Reshaping a nanobody against a DUF3848 domain-containing protein

The target was a DUF3848 domain-containing protein from Lachnospiraceae, or possibly one domain of it: MEEKNPMEEKIKELYESISFLGFNATYSRNNTYVENCRELVPKIQEFAQWFLTNITGLEEGIYQNLADILRDCETALREHDNVLMMDALEQGIAGYLEMFLSEEYFREKEKVYVGKAKEQES

The starting nanobody, numbered sequentially rather than by an antibody scheme, was: QVQLVESGGGSAQPGGSLRLSCAVSGSDSPILMMGWFRQAPGKQRELVARIKTIIGEINYADSVKGRFTISRDNGWNTVYLQSNSLKPEDSAVYYCNVRLLYSPGDGDNQYWGQGTQVTVSS

Here is the predicted structure of the unmutated complex.
């Protein structure tokens, strides 16, 4: 039986939540992205705290970039800036989360999304 | 701005080898992840190999472990896939993929190459 890392499941759930909100905001939302992200804020903070505490030895710019992402999230919440929030989450936080997703998870996720009509074209 | 140029595809006999290359140019941000995906006719796109460049991890699909090796060239932002012991089931279009470190205002930070065909004769 494989031992589960509690943070691993939280990372997966957060990544899925960000993907879902971004997808919905593209096609169905009227300026509500920031409001829908409020429940994610504690989860983002928990991940960032875990990363800064447990992932050591990386170049200083990697840690500063995460701090910049978090500052953009704060600004987006304060100013109700949906575009800034979406960028910070989908391009920022998602990139850091992907460091810790297994190749099996990522392969299964690709299969699901490719079958849903959005195709990647060159 | 950012461009991915793939090369090295082509035809091979079973048991043969090919070396794929992907040159990344025009990037102002560090590369967070780089790798190769493939898609055969009638199948979903799947991960083949990926370098998580910041944390130094390399992941391979189970189907290519021991046969394929991913690597990169210092200073030129080029990623390679050395594909040995090729089988007919390795026939697919191979796509280079990169994700850059977050930078506000730069838009989407993921990029895909145009694809290069690999055909292993039966």
């Amino acid at each position: 039986m494989e031992e589960k890392n509690p943070m691993e499941e939280k990372i997966k759930e957060l990544y899925e939540s960000i993907s879902f909100l971004g997808f919905n905001a593209t096609y169905s939302r009227n300026n509500t992205y920031v409001e829908n992200c409020r429940e994610l804020v504690p989860k983002i903070q928990e991940f960032a705290q875990w990363f800064l505490t447990n992932i050591t030895g990386l170049e200083e710019g990697i840690y500063q970039n995460l701090a910049d992402i978090l500052r953009d999230c704060e600004t987006a919440l304060r100013e109700h800036d949906n575009v800034l929030m979406m960028d910070a989450l989908e391009q920022g936080i998602a990139g850091y989360l992907e460091m810790f997703l297994s190749e099996e998870y990522f392969r299964e996720k690709e299969k699901v999304y490719v079958g849903k009509a959005k195709e990647q074209e060159s | 701005q950012v461009q991915l140029v793939e090369s090295g595809g082509g035809s091979a006999q079973p048991g043969g080898s090919l070396r794929l290359s992907c040159a990344v140019s025009g990037s102002d941000s560090p590369i967070l992840m780089m790798g190769w995906f493939r898609q055969a006719p009638g199948k979903q796109r799947e991960l083949v190999a990926r370098i998580k460049t910041i944390i130094g991890e390399i992941n391979y699909a189970d189907s290519v472990k021991g046969r394929f090796t991913i690597s990169r060239d210092n200073g030129w932002n080029t990623v390679y896939l050395q594909s040995n012991s090729l089988k007919p089931e390795d026939s697919a279009v191979y796509y280079c993929n990169v994700r850059l470190l977050y930078s506000p205002g730069d838009g989407d930070n993921q990029y895909w190459g145009q694809g290069t065909q690999v055909t292993v004769s039966s």

None of these binders was made or tested; all structures and effects on binding were predicted.

Round 1 tried Y102T+D108Y in the binder's CDR3. Y102 had lain against target I69, D87, A88, Q91 and G92 and hydrogen-bonded to target N65 and D72, while D108 only grazed target Q91. Judged against the starting design, the pair conferred greatly diminished predicted binding and was dropped. No reliable binding arrangement emerged. Threonine probably could not fill the space of the aromatic ring, though the replacements were not tested separately.

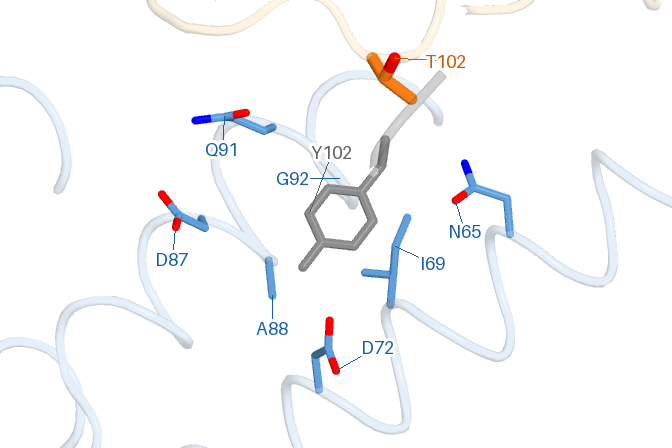
Y102T with target N65, I69, D72, D87, A88, Q91 and G92 (old side chain gray, new one orange, target residues blue). Only one of the repeated predictions is pictured each time, with dashes for its possible hydrogen bonds; some don't hold up in repeat predictions, and the text doesn't count them.

Round 2 made D108Y+N109S. Binder D108 had scarcely reached target Q91, whereas N109 hydrogen-bonded to it. Applied to the starting design, the pair was predicted to be beneficial for binding, and it became the best design so far. The binder shifted: Y108 rested against target K116, A117 and K118, and S109 added a hydrogen bond to the Q91 side chain. Binder M33 and N97 reached target Y113, and binder R99 bonded to the backbone of target V114, although binder Y102 and G107 each lost a hydrogen bond. The gain plausibly came from engaging the target's C-terminal tail, whose lysines offer long carbon chains for a ring to lie on.

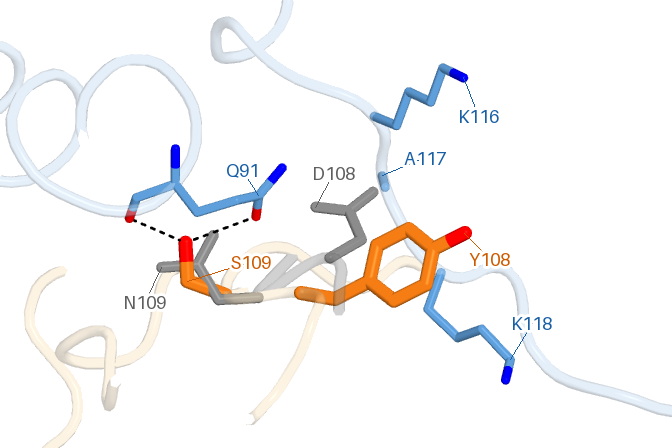
D108Y+N109S with target Q91, K116, A117 and K118.

Round 3 tested N97D+S109P. Binder N97 had touched target Y113, and S109 had hydrogen-bonded to target Q91. As modeled, the pair appeared to impair binding severely and was discarded. The binder could not be placed with confidence. Proline lacks both a backbone NH and a hydroxyl, so it may have broken the bonds to Q91; the new charge at 97 may also have hurt.

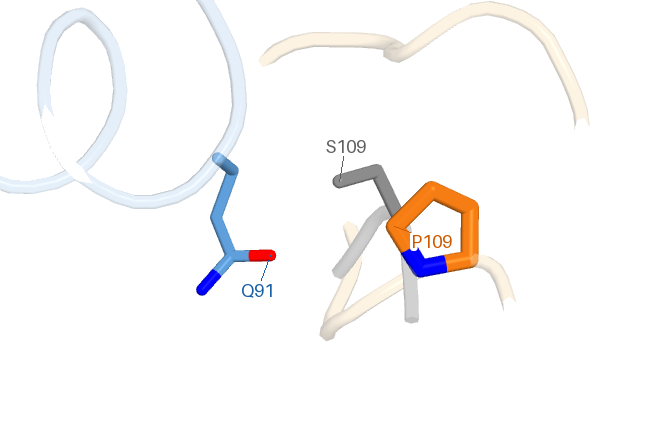
S109P with target Q91.

Round 4 made the single replacement L101E, at a binder leucine that sat against target I62, N65 and Y96. Afterward, the binder was expected to hold the target more loosely than the best design so far, so leucine stayed. E101 kept only N65, and the binder's contacts from M33, N97 and R99 to the target's tail disappeared. A carboxylate was probably a poor substitute for leucine's nonpolar cover of I62 and Y96.

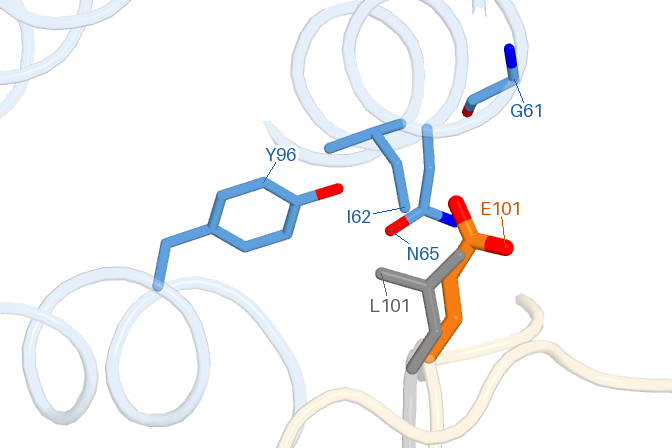
L101E with target G61, I62, N65 and Y96.

Round 5 tried I55T in CDR2, where the binder's isoleucine leaned on target M99. In the prediction it seemed unfavorable to binding, and it was not kept. T55 made no lasting contact, which suggested that the smaller, more polar side chain matched the methionine less well.

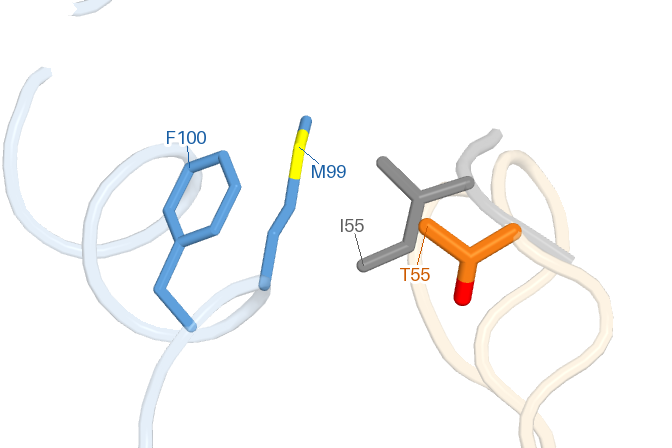
Binder I55T with target M99 and F100.

Round 6 combined L32I+Y102G. Binder L32 had touched target G95 and M99, and Y102 had contacted target N65, I69, D87, Q91 and G92. I'd call this pair a predicted loser by a wide margin, and it was set aside. No dependable complex was found. Removing the whole tyrosine side chain seemed a likelier cause than exchanging leucine for its isomer.

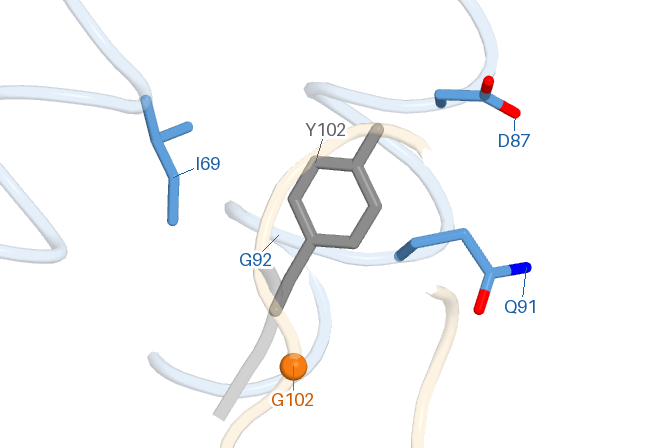
Y102G with target I69, D87, Q91 and G92.

Round 7 made Y108R+S109N. Binder Y108 had lain along target K116, A117 and K118, with S109 bonded to target Q91. Judged against the best design so far, the pair conferred diminished predicted binding and was dropped. R108 merely brushed Q91, N109 lacked serine's extra hydrogen bond, and the contacts elsewhere reverted toward the starting pattern. Arginine may have been unwelcome beside two positively charged lysines.

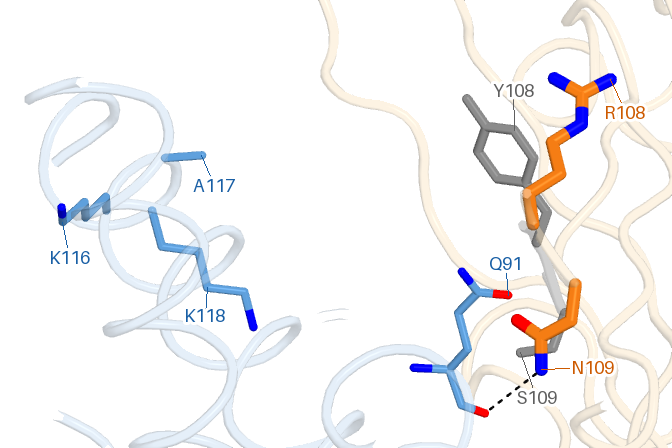
Y108R+S109N with target Q91, K116, A117 and K118.

Round 8 tested G107H, at a binder glycine that hardly met target D87 and Q91. The replacement was predicted to be beneficial for binding and was carried forward. H107 lay against D87 and hydrogen-bonded to it, and binder L47 picked up target E103. Histidine apparently supplied the reach and the hydrogen-bond donor to engage an exposed carboxylate.

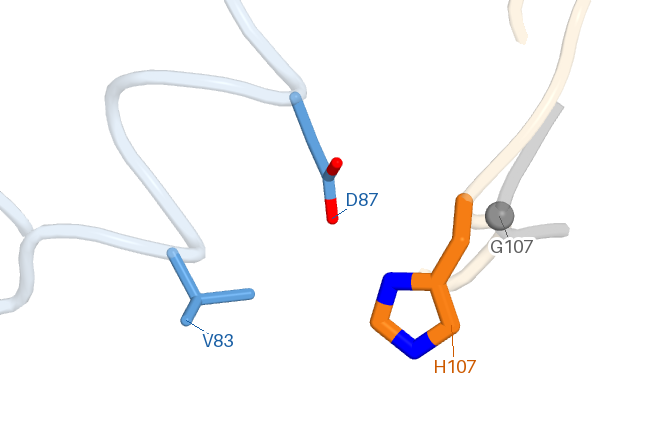
G107H with target V83 and D87.

Round 9 brought N97F+Y102K+Y111W. Binder N97 had touched target Y113, Y111 had touched target K118, and Y102 had occupied its site between target I69 and G92. Modeled together, the replacements appeared to impair binding greatly, and none was kept. There was no trustworthy placement to inspect. A flexible, charged lysine probably could not stand in for the tyrosine ring, but added bulk at 97 or 111 could also have contributed.

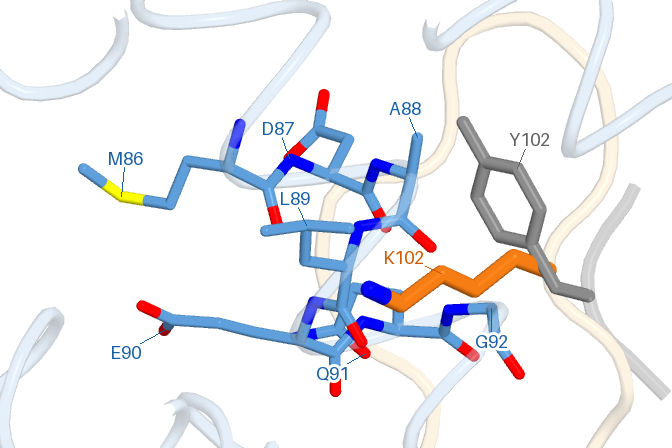
Y102K, laid onto the earlier design's pose, with target M86, D87, A88, L89, E90, Q91 and G92.

Round 10 tried L101E+Q110N. Binder L101 had contacted target I62, N65 and Y96; Q110 had touched target Y113 and A117 and bonded to the backbone of target G115 and K118. After these replacements, the computed hold was looser than that of the best design so far, which stood. E101 lost Y96 and the shorter N110 lost the bond to G115. Either loss might have outweighed binder Y102's renewed contacts with target D72 and A88.

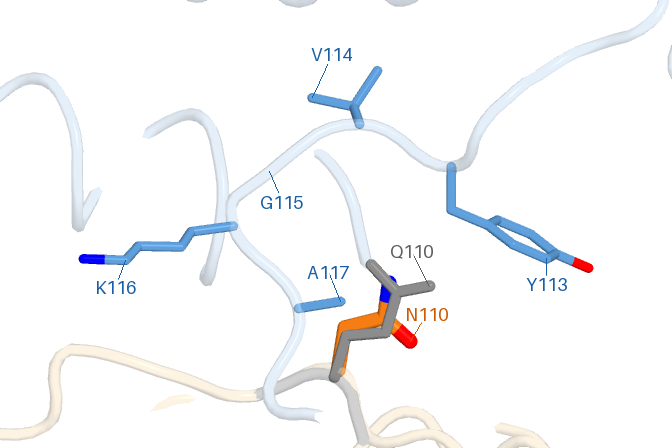
Q110N with target Y113, V114, G115, K116 and A117.

Round 11 made K52Y+L101H. Binder K52 had hydrogen-bonded to the backbone of target M99 and of the target's own L101, while binder L101 covered target I62, N65 and Y96. Placed in the best design so far, the pair seemed strongly unfavorable to predicted binding and was rejected. No convincing complex formed. Tyrosine may have been unable to reproduce lysine's bonds to the carbonyls at a helix end, and histidine may have suited the largely nonpolar patch poorly.

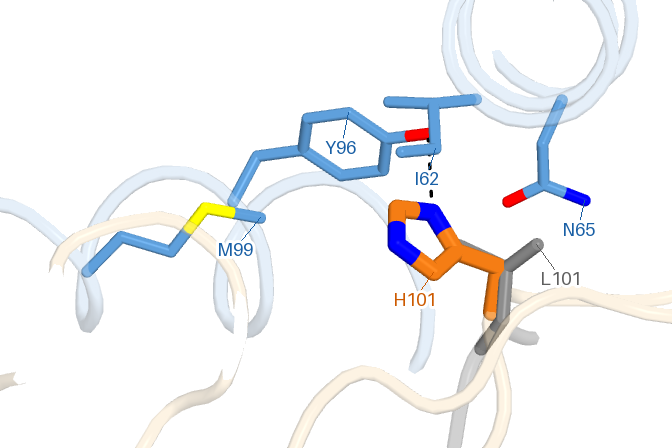
Binder L101H with target I62, N65, Y96 and M99.

Round 12 combined I54L+L101E+S103R. Binder I54 had touched target L58 and M99, L101 had touched target I62, N65 and Y96, and S103 had no consistent partner. I'd call the set neutral for predicted binding, and it was not adopted. E101 again kept only N65, but L54 now reached I62 and Y96, and binder L32 also met Y96. R103 stayed unengaged. Leucine at 54 seemed to take over the nonpolar surface that position 101 had vacated, which could explain why the glutamate was tolerated here.

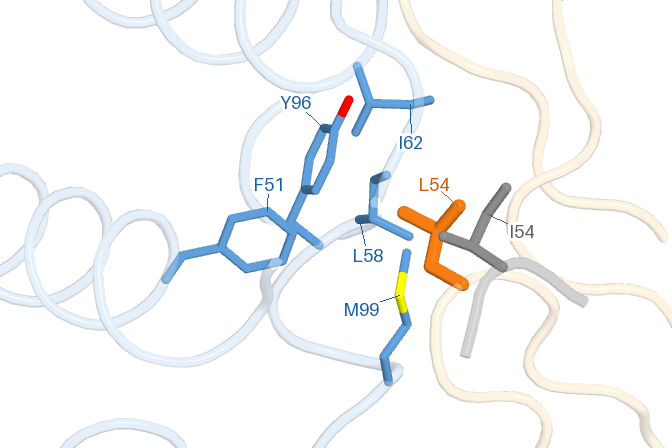
I54L with target F51, L58, I62, Y96 and M99.

Round 13 tested P30F+I54L+L101E. Binder P30, in CDR1, had made no stable contact, while I54 and L101 had the same partners as before. The set was predicted to be beneficial for binding and became the best design so far. F30 settled on target I62, L54 spanned target L58, I62, Y96 and M99, and E101 touched target N65. Among other changes, binder I55 gained target F100 and binder V2 bonded to target Q120, while binder Q110 lost its bond to target G115. Comparison with round 12 pointed to extra hydrophobic cover from phenylalanine, although the two variants also differed at 103.

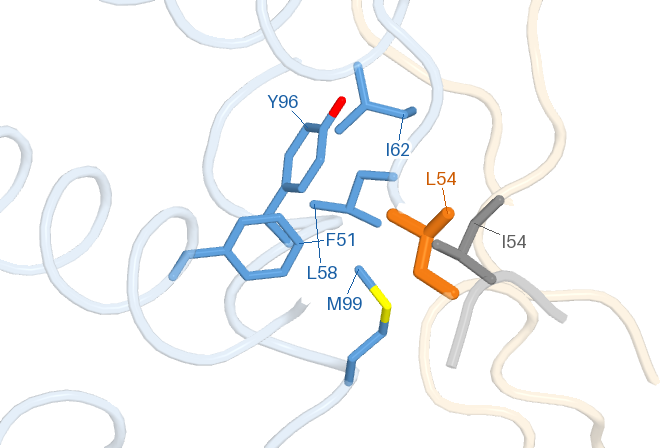
I54L among target F51, L58, I62, Y96 and M99.

Round 14 made R99F+Y102L. Binder R99 had formed a salt bridge with target E98 and bonded to the backbone of target E90 and V114; Y102 had filled its site, hydrogen-bonding to target N65 and D72. In the model, the pair appeared to impair binding drastically and was discarded. The binder had no credible position on the target. Neither new side chain could form hydrogen bonds or a salt bridge, so either replacement might have been responsible.

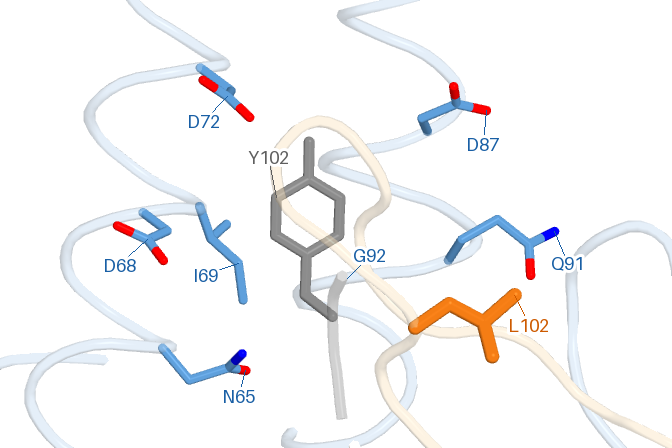
Y102L, laid onto the earlier design's pose, with target N65, D68, I69, D72, D87, Q91 and G92.

Round 15 tried L54F+E101L. Binder L54 had covered target L58, I62, Y96 and M99, and E101 had touched target N65. Afterward, the binder was expected to hold on more loosely than the best design so far, and the pair was dropped. L101 recovered I62 and Y96, but binder F54 and L32 lost Y96, and binder I55 lost M99. A rigid ring and a restored leucine may have crowded the same patch.

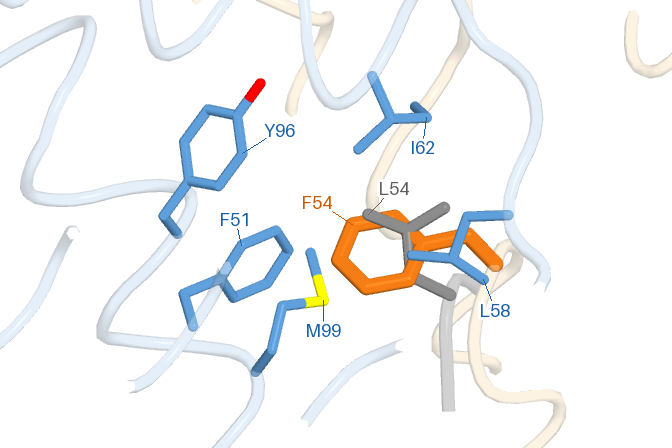
L54F with target F51, L58, I62, Y96 and M99.

Round 16 brought P104Q+Y108T+S109N. Binder P104 had touched target D68, Y108 had lain along target K116 to K118, and S109 had bonded to target Q91. The set seemed inconsequential for predicted binding and was not carried forward. The binder shifted, T108 left the target's tail, and N109 held Q91 without serine's extra bond. Q104, however, hydrogen-bonded to target D72, and binder R99 and Y102 gained contacts with Q91. Gains on the helices may have balanced losses on the tail.

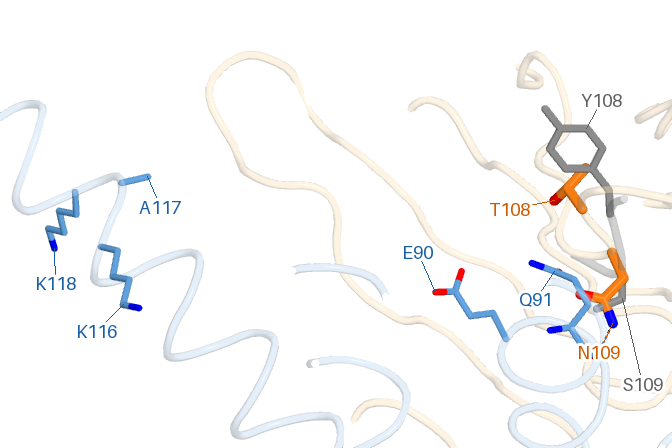
Y108T+S109N with target E90, Q91, K116, A117 and K118.

Round 17 tested N59K+H107I. Binder N59 had rested on target E103, and H107 had bonded to target D87. I'd call this pair a heavy loser in predicted binding, and it was rejected. K59 still touched E103, but I107 only skimmed target Q91, and contacts with target Y113 and Q120 were lost elsewhere. Isoleucine's inability to bond to D87 probably mattered, though an effect of K59 could not be excluded.

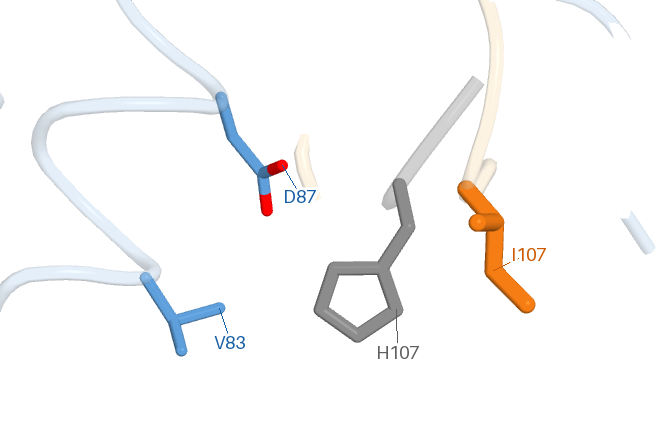
H107I with target V83 and D87.

Round 18 made F30W+Y111P. Binder F30 had lain on target I62, and Y111 on target K118. Judged against the best design so far, the pair conferred sharply diminished predicted binding and was not kept. W30 retained I62 and added target E59, but P111 had no steady partner. The binder moved, gaining contacts around target F106 and losing bonds to target Q120. Proline may have distorted the binder strand that paired with the target's tail, although the larger tryptophan could also have driven the shift.

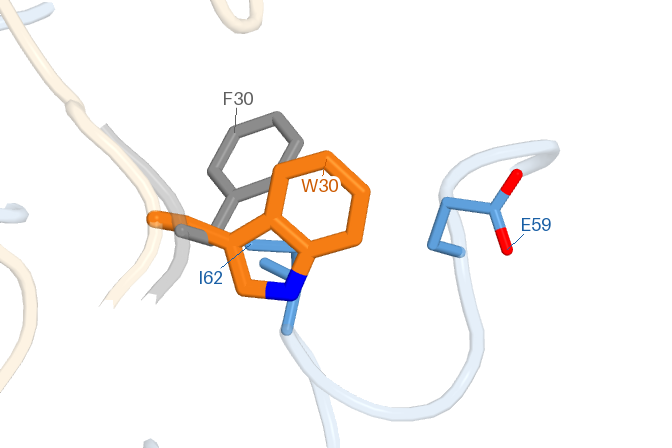
F30W with target E59 and I62.

The best design overall was the one from round 13. It carried P30F+I54L+L101E+G107H+D108Y+N109S and was predicted to bind far better than the starting design, with a confidently modeled interface.

Its sequence was: QVQLVESGGGSAQPGGSLRLSCAVSGSDSFILMMGWFRQAPGKQRELVARIKTLIGEINYADSVKGRFTISRDNGWNTVYLQSNSLKPEDSAVYYCNVRLEYSPGDHYSQYWGQGTQVTVSS

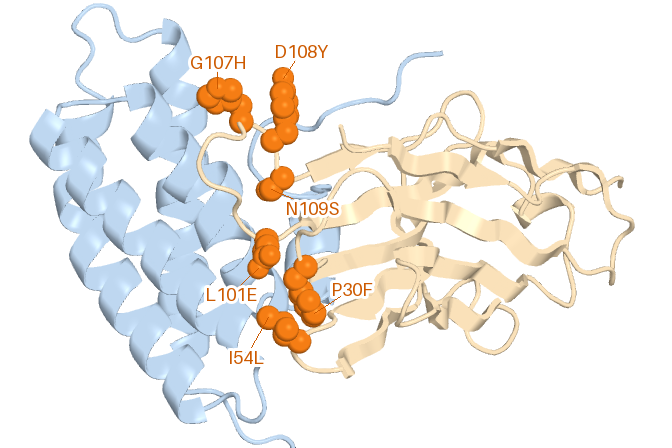
The whole final complex, with the target pale blue, the binder pale orange and side chains that differ from the start as orange spheres.

Taken together, the predictions favored a CDR3 with tyrosine at 102, its ring lying among target I69, A88 and G92. Every variant without it fared far worse, though each carried other replacements too. They also favored a hydrogen-bonding histidine at binder 107 for target D87, and tyrosine at 108 together with serine at 109 for the target's tail and Q91. Binder R99, K52 and Q110 supplied long polar side chains that reached the target's backbone, and seemed worth preserving.

On the target's nonpolar patch of L58, I62, Y96 and M99, the predictions favored well-fitted hydrophobic cover: phenylalanine at binder 30, leucine at 54 and isoleucine at 55. Glutamate at binder 101 was tolerated only alongside leucine at 54. A small polar residue at binder 55 was disfavored. So, on the less certain evidence of combined replacements, were proline at 109 or 111, arginine at 108, a nonpolar side chain at 107, and phenylalanine at 54 together with leucine at 101.